Designing a minibinder against a DUF3108 domain-containing protein

An arginine set among phenylalanines is the most distinctive residue of this site, a positive charge in a largely aromatic surface of strands and loops. It belongs to the target, a DUF3108 domain-containing protein from Gammaproteobacteria, which was paired with a helical minibinder of 73 residues.

Target sequence: MIPDFSARYIFETDQFDFEGIRQLKTFADKRVFSFEDKARLIKAEFYSEFIDADEIKSLSYNANFRFTFFRRFTNFNFDWETKKLISTGQYDWQATLMESPVYDPLNVQVELRKRLMLGETEFSLVLPEIKTGELVENTYAIKGETIFTLEGKEYPCVILERVRTQDNRITTYTMAKDLNYLILKVTDNDPDGDIALTIKQLLSFG

Starting binder sequence: SFTDGFSDTEKKLFDYQKSLPNVDFDEEFRGVDLILNHHEEHPKFSSLTQAEVVRVVSNFTDYLFDLGLKYWQ

Predicted complex (target, then binder):
Amino acid sequence: MIPDFSARYIFETDQFDFEGIRQLKTFADKRVFSFEDKARLIKAEFYSEFIDADEIKSLSYNANFRFTFFRRFTNFNFDWETKKLISTGQYDWQATLMESPVYDPLNVQVELRKRLMLGETEFSLVLPEIKTGELVENTYAIKGETIFTLEGKEYPCVILERVRTQDNRITTYTMAKDLNYLILKVTDNDPDGDIALTIKQLLSFG
Amino acid sequence: SFTDGFSDTEKKLFDYQKSLPNVDFDEEFRGVDLILNHHEEHPKFSSLTQAEVVRVVSNFTDYLFDLGLKYWQ
């Protein structure tokens, strides 16, 4: 099983940066993977609740954002009994779930680590498009290796690349072999400039 | 760039916010608060209606939410 963790990350663009805490926590009947920003003026809180067994079974996903008095949110409810995925909030839609797993933007990151721990080097995972509910296959492949330095310590990493058939966006994950493939850096080659999410501090592991 | 989809009014409000010196997060919020509640007192924005200011801040909020959904997690 992928171990729990808590870590501080910084999100950087060429325009601004901000920081937040990413956490994986285990409860008796579920796991929760979350991101919460540390700032007071922008409140960004993202949560994924899921069952982590042989396969990840998504239960709910919630994204909450507040700036001044404006609030935006979106929620996914995965109802496996009725085979319905329901989105409410900023984007209202429904999708039909199939027998195979469907991931959310947070718990997919746990699945990446599980697949790499099993020795898989190329795989595809299905996620809903947040705005439309279209269930879309994302393809991941190891493209190389590197060394990442965190808090003065060197971590051997794999470089995992995600591609999608719908656009030219490429997302790259730098994942530490010795931390059960914990994601240390995410880069995205947006046409408007490079975007990076980078670990700054490992607060707890295991 | 971040502002490519903005109208001229929206770019002016965003540029005002960026012109605030050495802003940490609290100072960035103060800039937005000045725009929302005190824009009529500011030389660069005094011609904007309150509705125009609200629309710009709402669009900025939407942009940040989309950025968060795409990259912050």

All structures and outcomes here are computed predictions, with no affinity measurements behind them. Each variant was made from the working design, the best one so far, and compared with it. Mutations always refer to the binder.

1. L64R replaced a leucine in the binder's third helix that lay against target Phe16 and Phe65. The variant scored about level with the starting design and was set aside. Arginine touched the same rings, so its long aliphatic stem probably stood in for leucine.

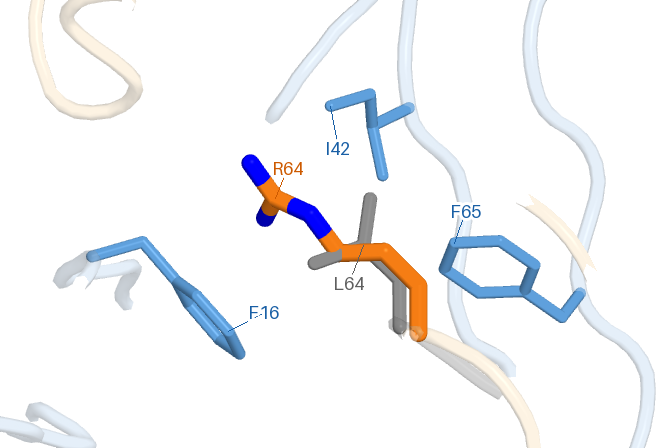
L64R beside target Phe16, Ile42 and Phe65, with the old side chain in gray, the new one in orange and target residues in blue. Throughout, dashed lines are the polar contacts of just the one model drawn; the description keeps to bonds found in a majority of the models.

2. V54A and L69P changed third-helix residues that touched target Phe70 and Ile130, respectively. The pair was predicted to weaken binding and was dropped. The variant could not be placed reliably on the target. Proline may have distorted the helix, although the smaller alanine could also have contributed.

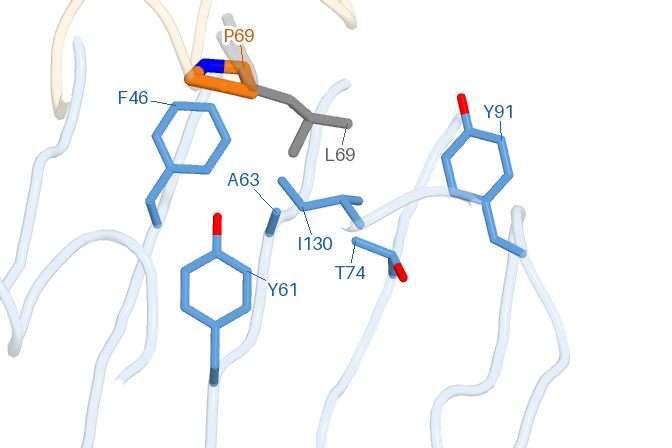
L69P overlaid on the earlier design's pose, near target Phe46, Tyr91 and Ile130.

3. W72F shrank a third-helix tryptophan that sat among target Phe11, Phe18, Ile42, Ala44 and Phe65. This variant underperformed in silico, so tryptophan stayed. No dependable model of the complex emerged, but phenylalanine plausibly filled this broad hydrophobic pocket less well.

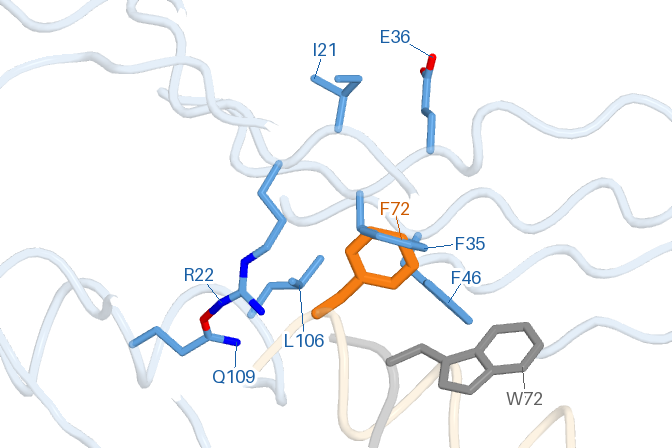
W72F overlaid on the earlier design's pose, near target Arg22, Phe35 and Phe46.

4. L64I and F65Y altered neighbors in the third helix. The leucine touched target Phe16 and Phe65, and the phenylalanine touched target Ala63, Phe65, Arg72, Phe73, Thr74 and Gln90. Predicted to bind more weakly, the variant was discarded. Its position on the target was uncertain. Beta-branched isoleucine may have suited the helix poorly, but its effect was not isolated.

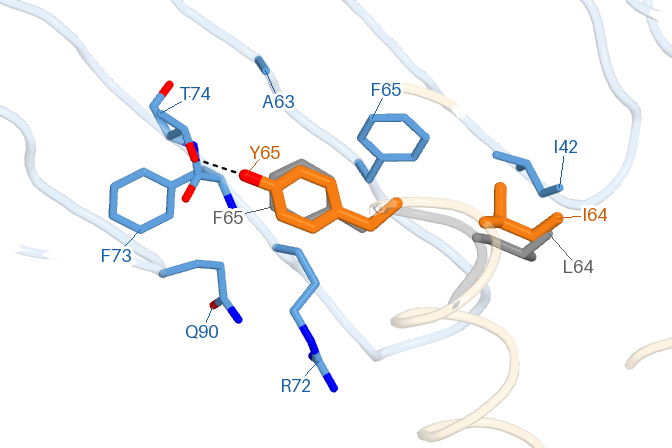
L64I and F65Y with target Ile42, Phe65, Arg72 and Thr74.

5. F25D and F29E put acids in the second helix, where both phenylalanines rested on target Leu41 and the first also on Ile42. Predicted binding was essentially unchanged, and the working design stood. Neither acid kept a steady contact, suggesting that the rings had contributed little.

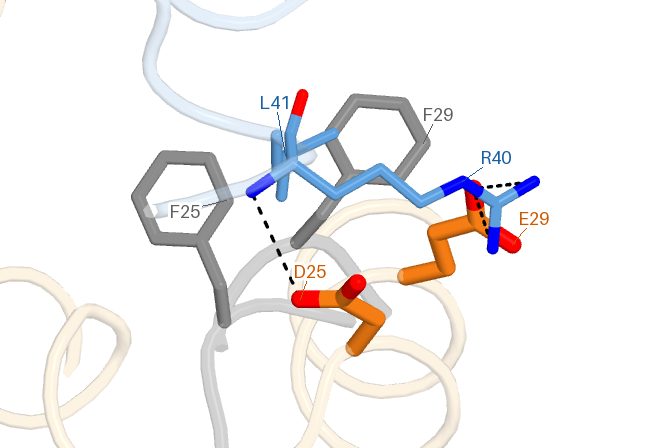
F25D and F29E near target Arg40 and Leu41, with the old binder overlaid on the new pose.

6. Y71L and W72Y changed adjacent aromatics at the end of the third helix. The tyrosine touched target Phe11, Asp188 and Ile195 and hydrogen-bonded to Asp190, while the tryptophan occupied the pocket by target Phe18. The variant scored below the working design and was not kept. Without a trustworthy bound structure, poorer pocket filling and loss of the hydroxyl at position 71 remained only plausible causes.

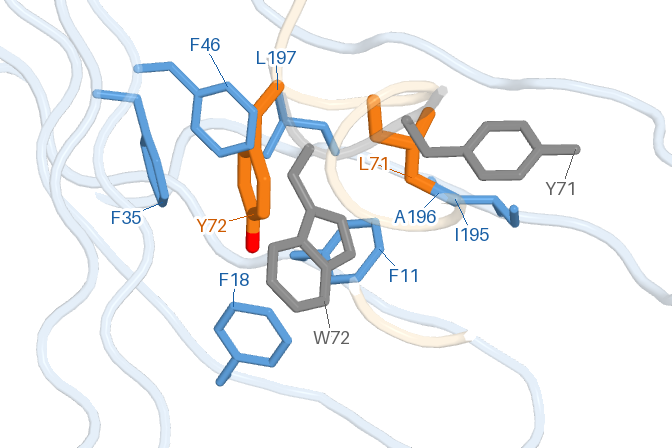
Y71L and W72Y among target Phe11, Phe18, Phe35 and Ile195.

7. V54Y enlarged a valine early in the third helix that touched target Phe70. The variant was predicted to bind far more tightly and became the working design. Tyrosine reached target Phe69 as well as Phe70, and the broader aromatic contact probably explained the gain, though contacts also shifted elsewhere.

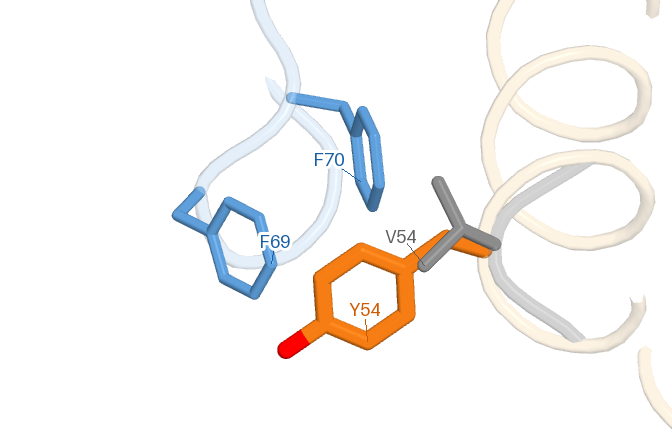
V54Y beside target Phe69 and Phe70.

8. P21L replaced a first-helix proline lying against target Phe16 and Ile42, and E28M replaced a second-helix glutamate against target Leu41. Together they were expected to help, and both were carried forward. The new side chains kept the same partners, so the contacts offered no clear explanation. Leucine may have steadied the helix, or methionine may have better suited its nonpolar neighbor.

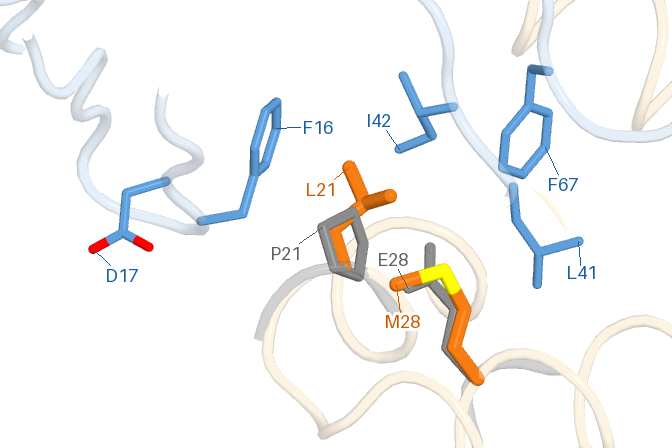
P21L and E28M with target Phe16, Leu41 and Ile42.

9. T61S removed a methyl group from a third-helix threonine nestled among target Phe65, Phe67, Phe70 and Arg72. The mutation was predicted to weaken binding, and threonine was retained. Serine only grazed those residues, which suggested that the methyl group supplied the close fit.

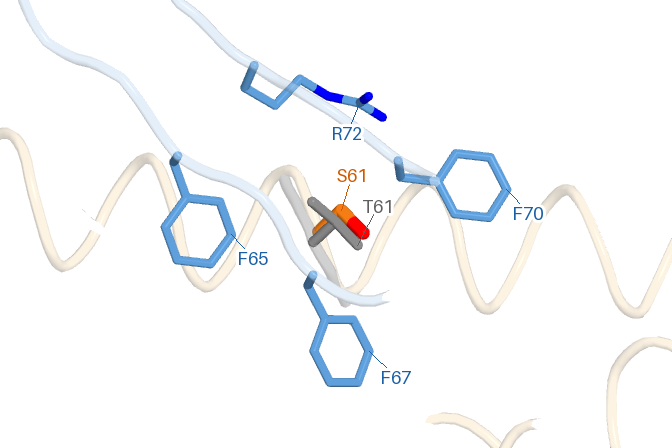
T61S among target Phe65, Phe67, Phe70 and Arg72.

10. D62E lengthened a third-helix aspartate salt-bridged to target Arg72. It came with W72F, at a tryptophan then touching target Phe11, Phe18, Phe35, Ala44 and Phe46. The variant scored far below the working design and was rejected. Glutamate lost the salt bridge, phenylalanine no longer reached target Ala44, and binder Thr61 parted from target Arg72. W72F had already underperformed alone, and the broken bridge probably added to the cost.

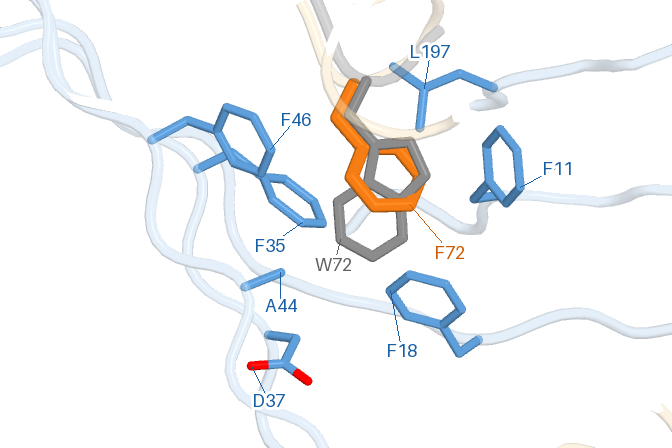
W72F among target Phe11, Phe18, Phe35, Ala44 and Phe46.

11. Y54E and L69E introduced acids into the third helix, where the tyrosine lay against target Phe70 and the leucine against target Phe46 and Ile130. The pair was expected to hurt and was left behind. Binder Glu54 scarcely reached target Phe70, while binder Glu69 kept target Ile130, lost Phe46 and hydrogen-bonded to Thr74. The polar contact apparently did not repay the lost hydrophobic packing.

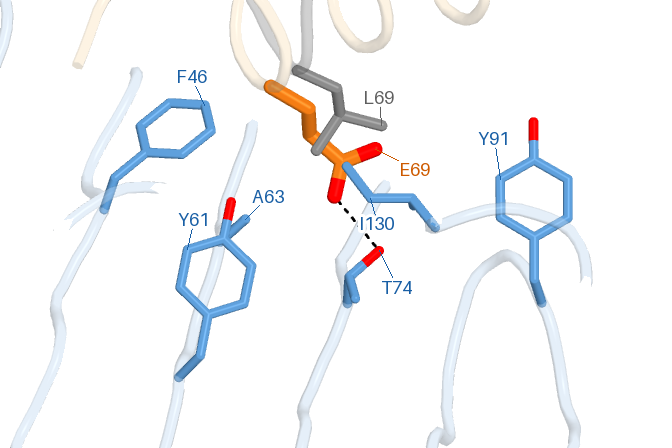
L69E near target Phe46, Thr74 and Ile130.

12. F25E replaced a second-helix ring that by then only brushed target Arg40, and F65Y added a hydroxyl to the ring beside target Arg72, Phe73 and Thr74. The variant outperformed the working design in silico and replaced it. Binder Glu25 lay against target Arg40 and hydrogen-bonded with it, binder Asp26 formed a salt bridge to that arginine, and binder Tyr65 hydrogen-bonded to target Thr74. Either set of polar contacts could have accounted for the gain.

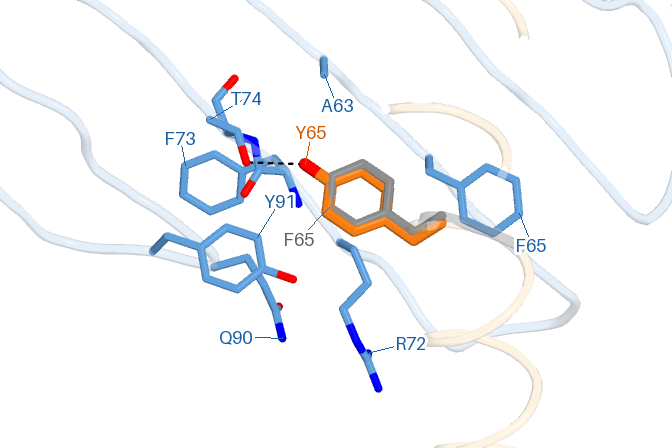
F65Y with target Ala63, Arg72, Phe73 and Thr74.

13. E25V removed the glutamate bonded to target Arg40, while D66Q neutralized a third-helix aspartate salt-bridged to target Lys131. This variant was predicted to bind more weakly, so both acids stayed. Valine still touched target Arg40 but without hydrogen bonds, and binder Asp26 lost its bridge there. Glutamine bonded to target Tyr91 in place of Lys131. Lost charge pairing at either site was a likely cause.

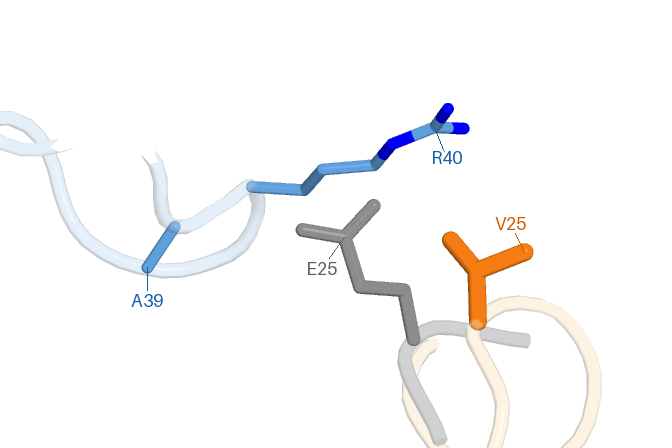
E25V beside target Ala39 and Arg40.

14. Q73S shortened the binder's C-terminal residue, which touched target Phe46, Pro105 and Leu106 and hydrogen-bonded to Tyr61 and, through its backbone, Gln109. The mutation was predicted to strengthen binding and was adopted. Serine kept all these partners except Phe46, and the backbone of binder residues 71 to 73 now bonded to target Arg22. The smaller side chain probably let the terminus settle against that arginine.

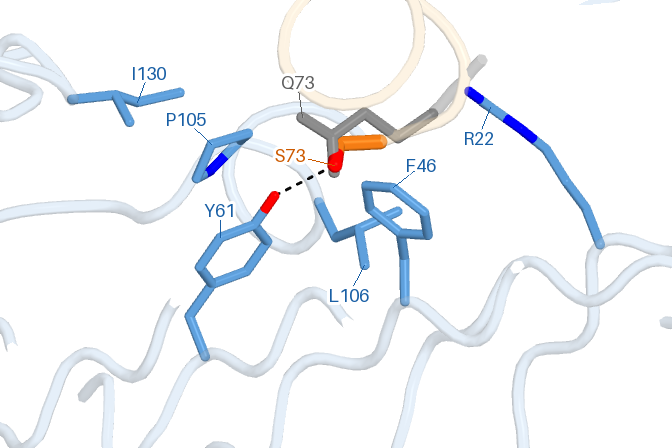
Q73S with target Arg22, Tyr61, Pro105 and Leu106.

15. F29E and V32M altered the second helix, where the phenylalanine touched target Arg40 and Leu41 and the valine touched target Leu41 and Thr68. Scoring above the working design, the variant took its place. Binder Glu29 and Glu25 both formed salt bridges with target Arg40, and methionine additionally reached target Phe67. Charge pairing, fuller packing or both may have helped. F29E had made no steady contact in variant 5, so its role seemed to depend on its surroundings.

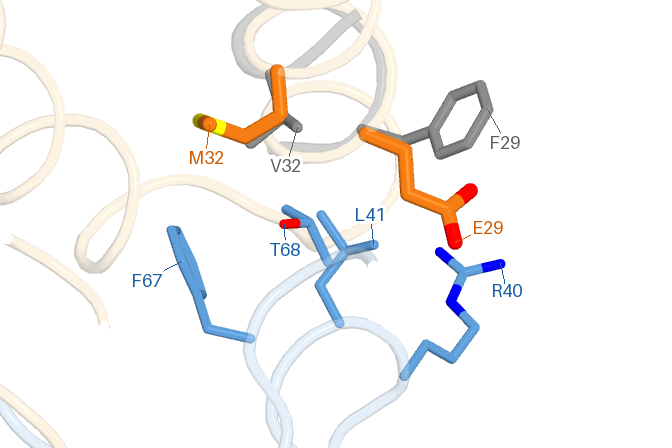
F29E and V32M near target Arg40, Leu41, Phe67 and Thr68.

16. E29I removed an acid paired with target Arg40, and Y65R replaced the tyrosine that lay against target Arg72 and hydrogen-bonded to Ala63, Phe73 and Thr74. The variant was predicted to bind much more weakly and was discarded. Isoleucine retained only target Leu41. The new arginine bonded to target Tyr91 but gave up much of the ring's packing and sat close to target Arg72. Repulsion there probably compounded the lost contacts.

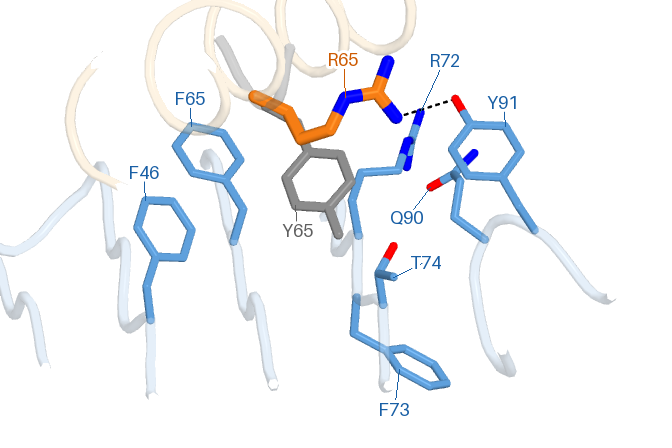
Y65R near target Phe65, Arg72 and Tyr91.

17. Y65F removed only the hydroxyl from that same tyrosine, which bonded to the target backbone and the Thr74 side chain. Predicted binding hardly moved, and tyrosine stayed. Phenylalanine lost the hydrogen bonds but kept the packing and also touched target Phe46. The ring therefore seemed to matter more than the hydroxyl, pointing tentatively to F25E in variant 12 and L64I in variant 4 as the influential mutations.

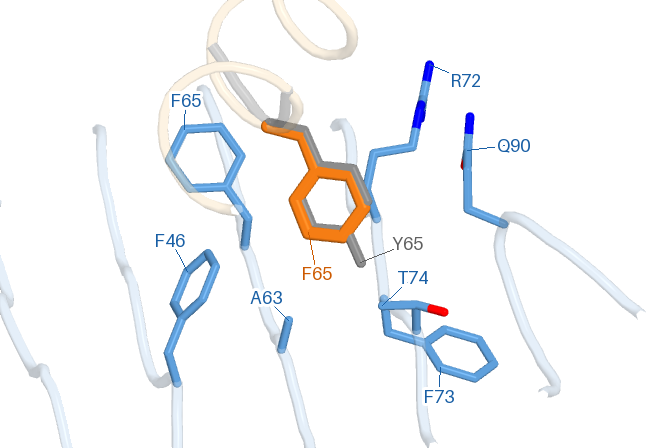
Y65F among target Phe46, Ala63, Phe73 and Thr74.

18. Y71W and S73I enlarged residues at the binder's C-terminal end. The tyrosine hydrogen-bonded to target Arg22, Arg169, Asp188 and Asp190, and the serine to target Arg22, Tyr61 and Gln109. The variant underperformed in silico and was not adopted. Tryptophan lay against target Phe11, Ile195 and Ala196, and isoleucine touched only target Pro105. Neither kept its predecessor's hydrogen bonds, so added bulk appeared to be a poor exchange for this polar network.

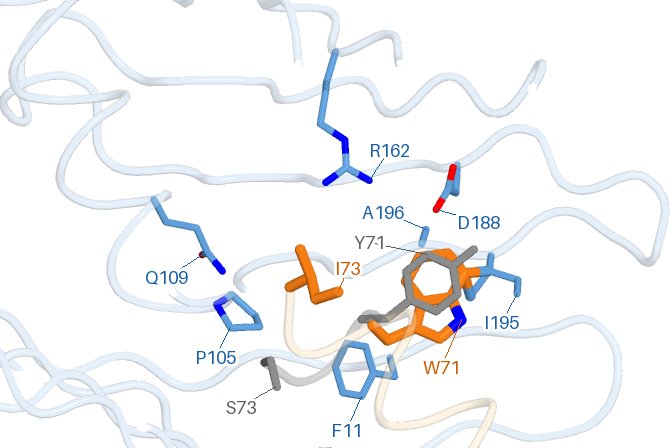
Y71W and S73I with target Phe11, Pro105, Gln109, Asp188 and Ile195.

The best design overall was variant 15, which carried P21L, F25E, E28M, F29E, V32M, V54Y, F65Y and Q73S. It was predicted to bind far more tightly than the starting design, and its interface was modelled with confidence.

Final binder sequence: SFTDGFSDTEKKLFDYQKSLLNVDEDEMERGMDLILNHHEEHPKFSSLTQAEVYRVVSNFTDYLYDLGLKYWS

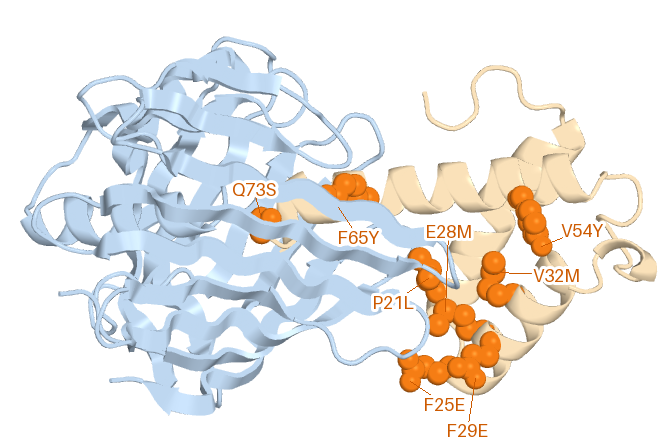
The final complex, with the target in pale blue, the binder in pale orange and side chains that differ from the start as orange spheres.

The predictions favor a binder whose third helix covers the target's phenylalanines with closely fitting side chains. That means tyrosine at position 54 against target Phe69 and Phe70, threonine at 61, either phenylalanine or tyrosine at 65, and tryptophan at 72 in the pocket by target Phe11 and Phe18. Nonpolar residues at binder positions 21, 28, 32 and 69 also appear suitable, although they were tested only in pairs.

Around this core, the predictions favor a small serine at binder position 73, with the neighboring backbone meeting target Arg22. Paired mutations further support tyrosine at 71 facing target Asp188 and Asp190, glutamates at 25 and 29 around target Arg40, and aspartates at 62 and 66 opposite target Arg72 and Lys131. They argue against shrinking binder residue 61 or 72 and, less directly, against acids at 54 or 69, proline at 69, a positive charge at 65, and bulky replacements that sacrifice the hydrogen bonds at 71 and 73.